The target is a putative ArsR family transcriptional regulator from Alphaproteobacteria.

Target sequence: MTAVPRPIVGDTPSPALNGAEAVAALAALGNPTRLHAFRLIVGAAGDGVNVGTLQAMLDTPASTLNHHLNTLVRAGLVRQHRHGREILNLVEAPRVAALAQFLQALTPAADHRFGNLPQD

Starting binder sequence: SDDDVDLSGVPSDEAKIRILIRLMRRTLRAYRRAKRRGASPEELRRLRRRLFRLLDQAVAAWARAEEPVPDELILAIIIIYLIMAQEFGLN

Modelled complex:
């Protein structure tokens, strides 16, 4: 009945971000163009999105976009995968989930349910 | 067509962002309530589209802001987006 450890992605014992990792990830999203790029990459899900498509959609210089993407990669929010002659940008879904969990753990002792009305 | 919220009378990008954050929080609560009561896929899609439209307006106001946007507002936008990403799936 006790669950046998099932390694999932890499080593499951590190699903949560520490504070420094969370600050770095939040800082990486703290620019409106970079957040927009991240949203486009999230929307592409498992298919990913190449740099040229992102550049066209964001209407931003290539050097600026490459800097933003590197920031997202260094924060562990995006990974880049070579596919033929193009680089695809993919969301690191486990890292994003871990960041969301970190933020939920910061909720005061009472829950943070702004979506729940007091009547219930 | 879901139109953007009319903020033309609001005097600053910071004030626009504060309003948009309030509206996003309200809409997210409405989405969660609707999901719990088993609302139709059409109602859930409408609320989701509204959330993303509000987010687009908030980010645009942030990008246009000539004065620094307070960090707590930037953080609120990021947190709301991360909740939305989890709620609507990264799959």
């Amino acid at each position: 009945m006790t669950a046998v450890p099932r390694p999932i992605v890499g080593d499951t014992p590190s699903p949560a971000l520490n504070g420094a990792e969370a600050v770095a990830a939040l800082a990486a999203l703290g620019n409106p163009t970079r957040l927009h790029a991240f949203r486009l990459i999230v929307g592409a899900a498992g298919d990913g999105v190449n740099v040229g498509t992102l550049q066209a959609m964001l209407d931003t210089p290539a050097s600026t976009l490459n800097h933003h993407l590197n920031t997202l990669v260094r924060a562990g929010l995006v990974r880049q995968h070579r596919h033929g002659r193009e680089i695809l940008n993919l969301v690191e879904a486990p890292r994003v989930a871990a960041l969301a969990q970190f933020l939920q753990a910061l909720t005061p002792a009472a829950d943070h349910r702004f979506g729940n009305l007091p009547q219930d | 067509s879901d139109d953007d919220v009319d903020l033309s009378g609001v005097p600053s990008d910071e004030a626009k962002i504060r309003i948009l954050i309030r509206l996003m929080r309200r809409t997210l609560r409405a989405y969660r309530r609707a999901k719990r009561r088993g609302a139709s896929p059409e109602e859930l899609r409408r609320l989701r589209r509204r959330l993303f439209r509000l987010l687009d307006q908030a980010v645009a106001a942030w990008a246009r802001a000539e004065e620094p946007v307070p960090d707590e507002l930037i953080l609120a936008i990021i947190i709301i987006y991360l909740i939305m990403a989890q709620e609507f799936g990264l799959n």

Every structure and effect described here comes from computational prediction, and no binding was measured.

What does V to I at position 59, in the binder's second helix, do to the starting design? The candidate scores above it. Valine rests against the target's P32, while isoleucine, one carbon larger, also reaches L35 and H36, which suggests a fuller fit against that target helix. Binder F52 gains contact with target R39, and binder W62 takes over from Y81 against target L35. This candidate becomes the template, the design on which further replacements are made.

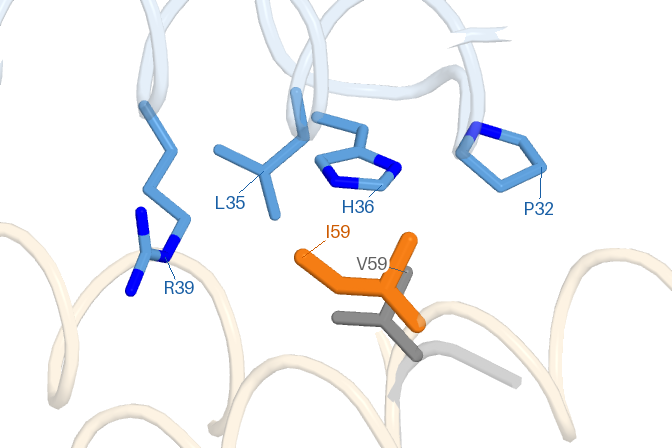
V to I at position 59 near target P32, L35, H36 and R39, with the old side chain gray, the new one orange and target residues blue. These views use one predicted model apiece and draw its polar contacts as dashes; a bond that most other predictions lack is treated as absent in the text.

How does R to N at position 29, in the binder's first helix, fare? Predicted binding is essentially unchanged. Arginine lies against Q119 in the target's tail, and the shorter asparagine finds no lasting partner, so that contact seems to count for little. The template keeps R29.

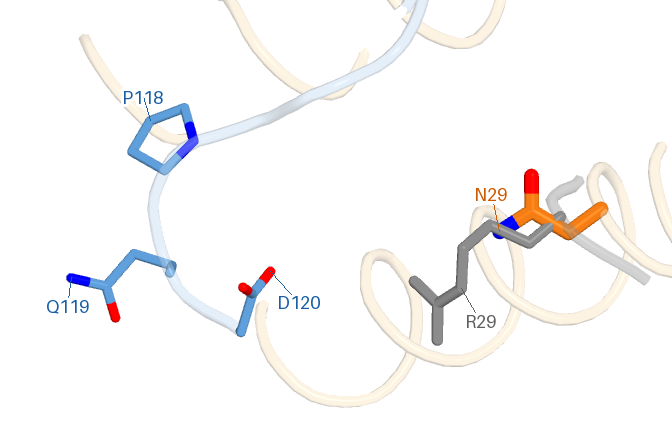
R to N at position 29, with target P118, Q119 and D120.

What follows from A to L at position 76, in the binder's third helix? Predicted affinity is lower. Alanine has no stable contact with the target, and leucine only grazes target L117. The extra bulk may crowd its surroundings, though the contacts do not establish a cause. Alanine stays.

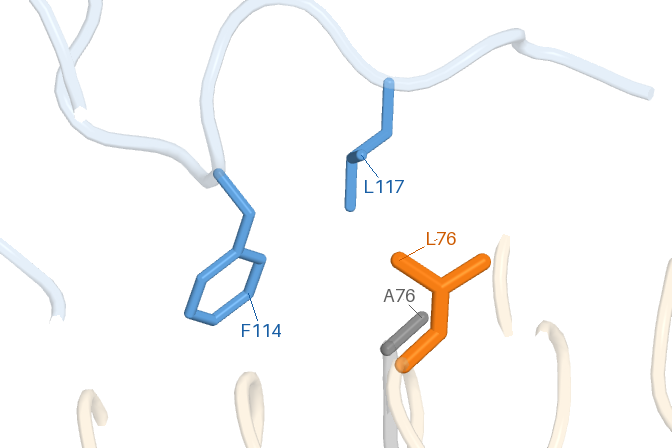
A to L at position 76, with target F114 and L117.

And I to V at position 80, a turn further along that helix? The candidate scores level with the template. Neither side chain consistently touches the target, so losing a carbon probably takes nothing from the interface. I80 is retained.

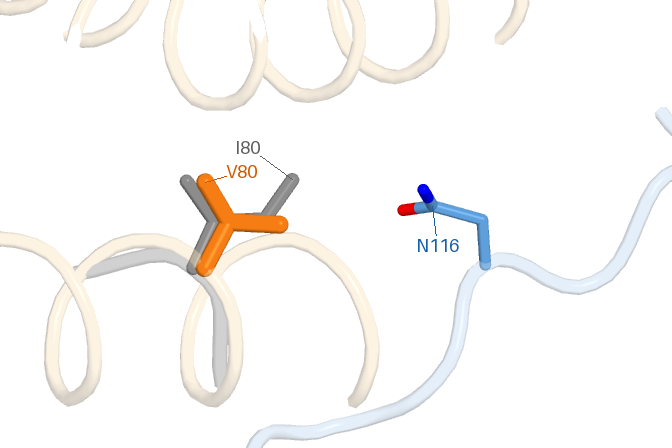
I to V at position 80, with target N116.

What is the effect of I to M at position 77, also in the third helix? It underperforms in silico and is dropped. Isoleucine just brushes target L35, whereas methionine packs against it, so the contacts do not explain the decline. One possibility is that a flexible chain supports the binder's own packing less well than a branched one.

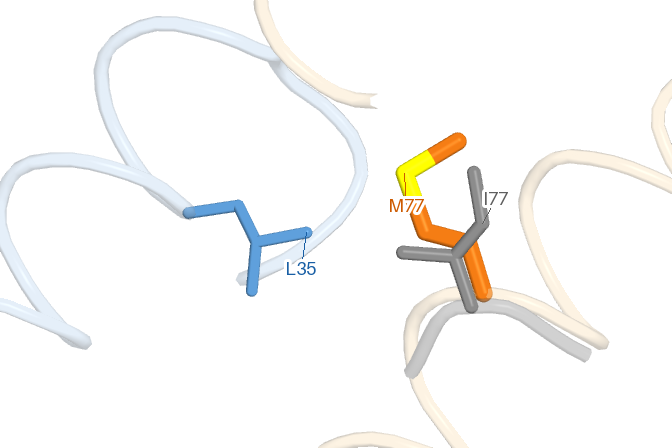
I to M at position 77, with target L35.

How does R to Q at position 29 compare with the template? Predicted affinity holds steady. Like asparagine, glutamine gives up the contact with target Q119, although binder R25 now hydrogen bonds to the backbone of target P118. This exchange along the tail brings no net benefit, and the template stands.

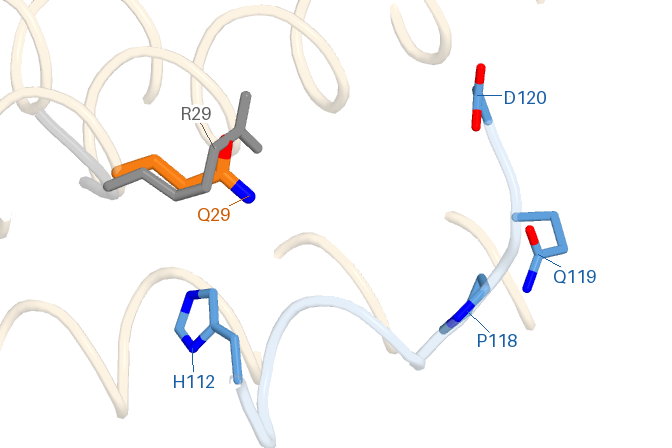
R to Q at position 29, with target H112, P118, Q119 and D120.

What about I to L at position 79, in the third helix? Predicted binding is about the same. Isoleucine skims target L103 and F114, and leucine settles more firmly on L103. The two hydrophobic isomers appear to suit this nonpolar spot equally, and I79 remains.

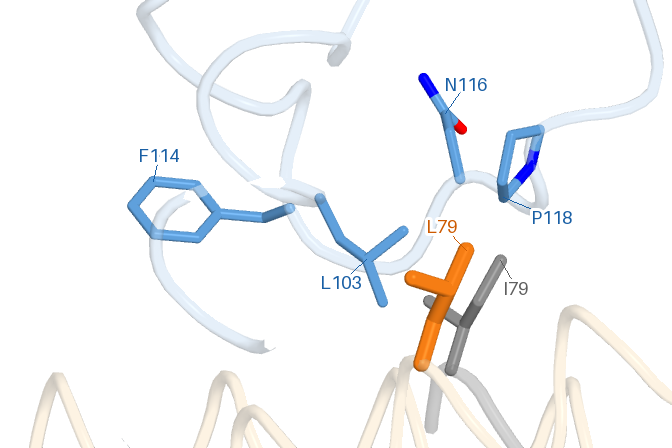
I to L at position 79, with target L103, F114, N116 and P118.

What happens with D to G at position 56, in the second helix? The candidate scores far below the template and is discarded. Aspartate lies against target R39 and forms a salt bridge with it. With glycine the binder takes a different pose, in which position 56 only grazes target L106, T107 and P108. The charge pair may help locate the binder, though glycine could also loosen the helix.

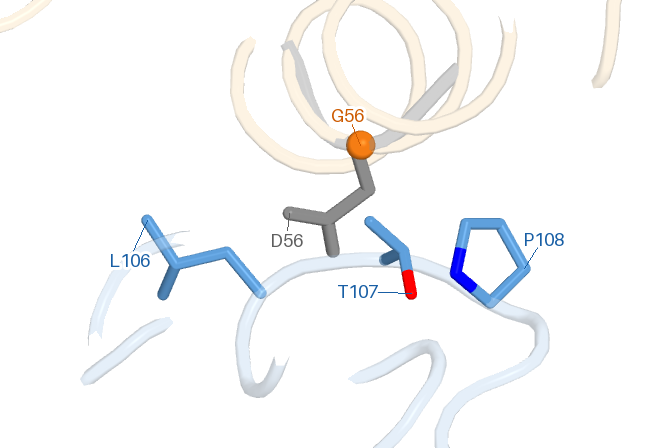
D to G at position 56, with target L106, T107 and P108 and the old binder laid onto the new pose.

What does D to Q at position 56 do? It is predicted to weaken binding greatly, and no reliable pose emerges. Glutamine is polar and sits well in helices, but cannot form the salt bridge to target R39. Together with the glycine result, this points to the negative charge as the likely requirement. D56 stays.

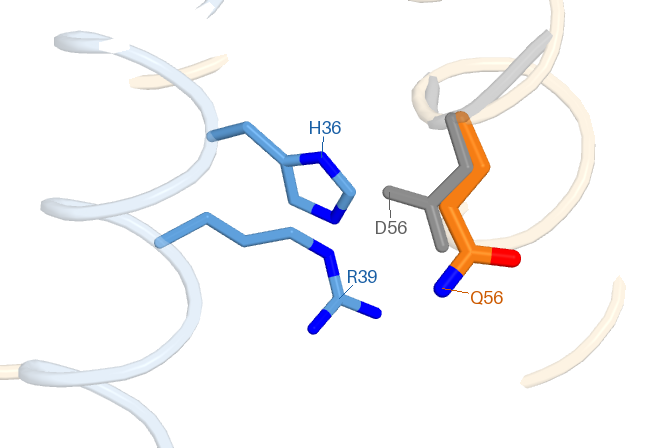
D to Q at position 56, laid onto the template's pose, with target H36 and R39.

How does W to V at position 62, in the second helix, turn out? Predicted affinity is much lower, and the binder cannot be placed with confidence. Tryptophan spreads over target G30, N31, P32 and L35, where a short turn leads into a helix. Its broad, flat ring can lie close to the backbone at a glycine, and valine is presumably too small to cover that surface. The template keeps W62.

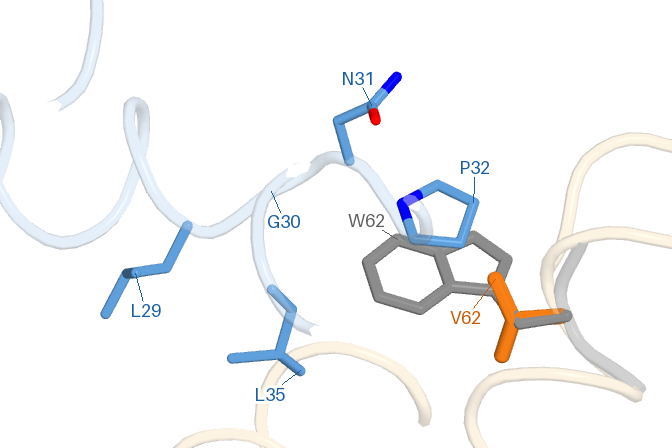
W to V at position 62, laid onto the template's pose, with target L29, G30, N31, P32 and L35.

What comes of N to V at position 91, in the loop that ends the binder? Predicted binding is improved. Asparagine makes only glancing contact with target V42, G43 and A45, whereas valine nestles against target A93, V96 and A97. Binder L90 moves from target A93 and V96 to V42, and binder L82 gains contact with target L29. A nonpolar end probably lets the last two residues cover both hydrophobic patches. This candidate becomes the template, carrying I59 and V91.

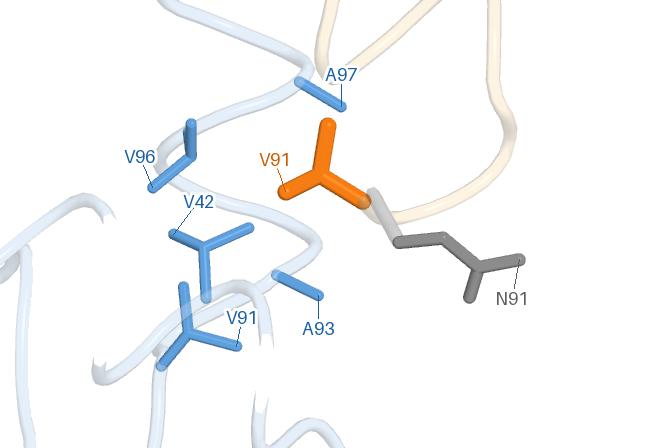
N to V at binder position 91, with the target's V42, V91, A93, V96 and A97 and the old binder laid onto the new pose.

Where does R to M at position 36, in the first helix, leave the design? It performs on a par with the template in silico. Arginine only brushes target N116, and methionine makes no persistent contact, so the charge seems unnecessary for binding. The replacement is not adopted.

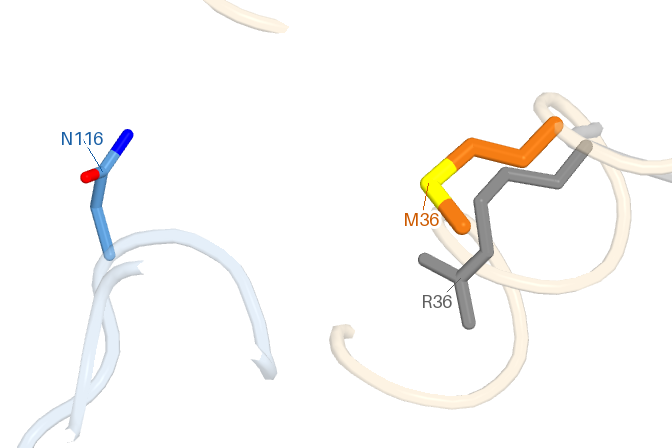
R to M at position 36, with target N116.

What results from I to Y at position 59? Predicted binding is sharply reduced. Tyrosine packs against target H36 and hydrogen bonds to it, but loses isoleucine's contacts with target P32 and L35, and binder Y81 leaves target V42. The ring is probably too large for a site that accepts valine and isoleucine, and the new bond does not compensate. I59 stays.

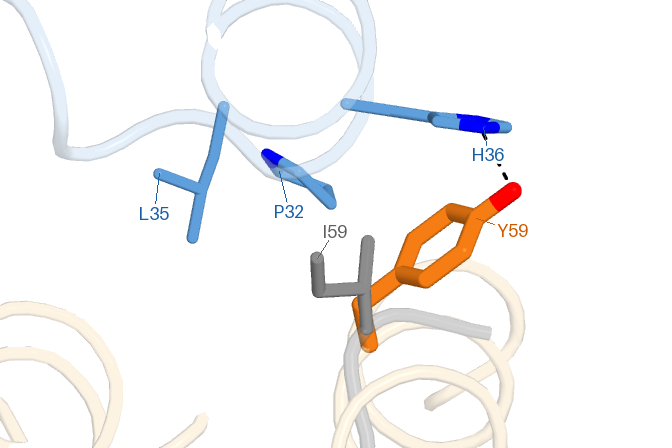
I to Y at position 59, with target P32, L35 and H36.

How does E to I at position 87, late in the third helix, perform? Predicted affinity hardly moves. Neither residue holds a contact with the target, so the added hydrophobic surface appears to go unused. Binder L82 loses its contact with target L29 at no evident cost. E87 is kept.

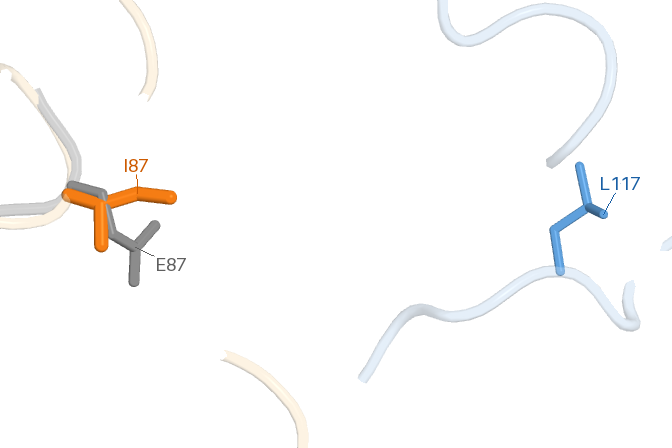
E to I at position 87, with target L117.

What about R to A at position 36? The candidate scores alongside the template, which stays as it is. Alanine loses arginine's faint contact with target N116, suggesting that length matters here no more than charge.

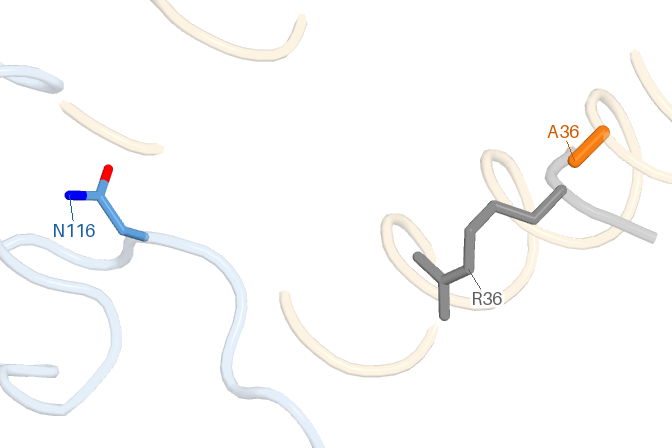
R to A at position 36, with target N116.

And R to N at position 36? Predicted binding is again unchanged, and arginine remains. Asparagine forms no regular contact in place of the light one with target N116. Since long, small and polar side chains all fare alike, this position probably lies outside the working interface.

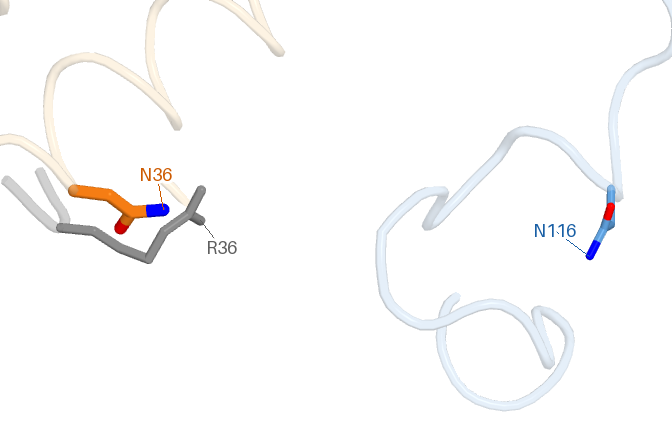
R to N at position 36, with target N116.

What does I to V at position 59 do with binder V91 in place? It scores about the same as the template. Valine keeps target P32 but loses L35, binder F52 leaves target R39, and binder Y81 leaves target V42. Meanwhile, binder Q86 gains a hydrogen bond to the backbone of target A97. Isoleucine's earlier advantage may therefore depend on the rest of the design. The template retains I59.

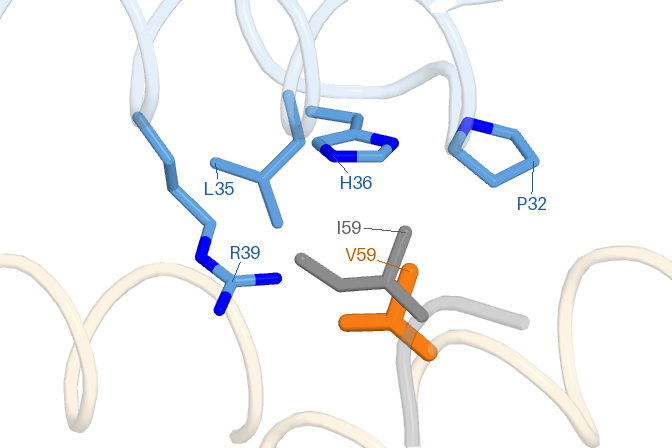
I to V at position 59, with target P32, L35, H36 and R39.

How does L to P at position 82, within the third helix, fare? It underperforms severely in silico, yields no trustworthy pose and is set aside. Leucine packs against target L29 and L99. Proline removes that hydrophobic reach and lacks the backbone NH needed for helical hydrogen bonding, so lost packing and a distorted helix could both contribute.

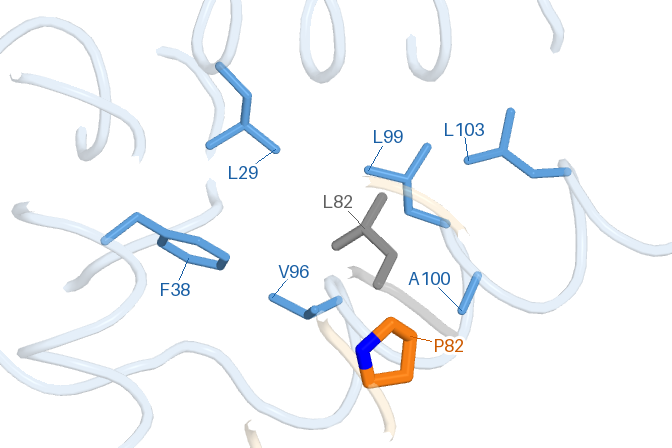
L to P at position 82, laid onto the template's pose, with target L29, F38, V96, L99, A100 and L103.

The best design overall combines V to I at position 59 with N to V at position 91. It scores far above the starting design, and its interface is predicted with confidence.

Final binder sequence: SDDDVDLSGVPSDEAKIRILIRLMRRTLRAYRRAKRRGASPEELRRLRRRLFRLLDQAIAAWARAEEPVPDELILAIIIIYLIMAQEFGLV

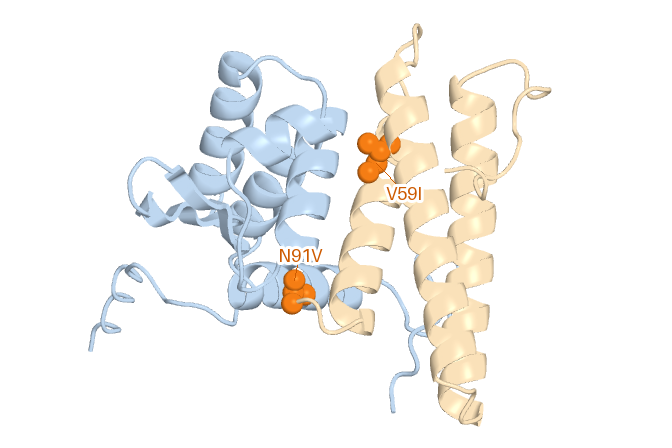
The whole final complex, with the target pale blue, the binder pale orange and side chains that differ from the start as orange spheres.

For this target, the predictions favor a largely hydrophobic binding face with one well-placed negative charge. On the binder's second helix, that means aspartate at 56 for target R39, a compact branched side chain at 59 against target P32, and a broad aromatic at 62 over target G30, N31, P32 and L35. On the third helix, they favor leucine at 82 against target L29 and L99, and isoleucine or leucine at 79 against target L103. Binder L75, I78 and Y81 extend this face over target L26, L29, F38, R39 and V42, though they were never varied. At the binder's end, a small hydrophobic residue at 91 suits target A93, V96 and A97.

Binder positions 29, 36, 80 and 87 tolerate the replacements tried but gain nothing from them. The predictions argue against removing the charge at 56, shrinking 62, placing a large ring at 59 or putting proline at 82, and less strongly against leucine at 76 or methionine at 77.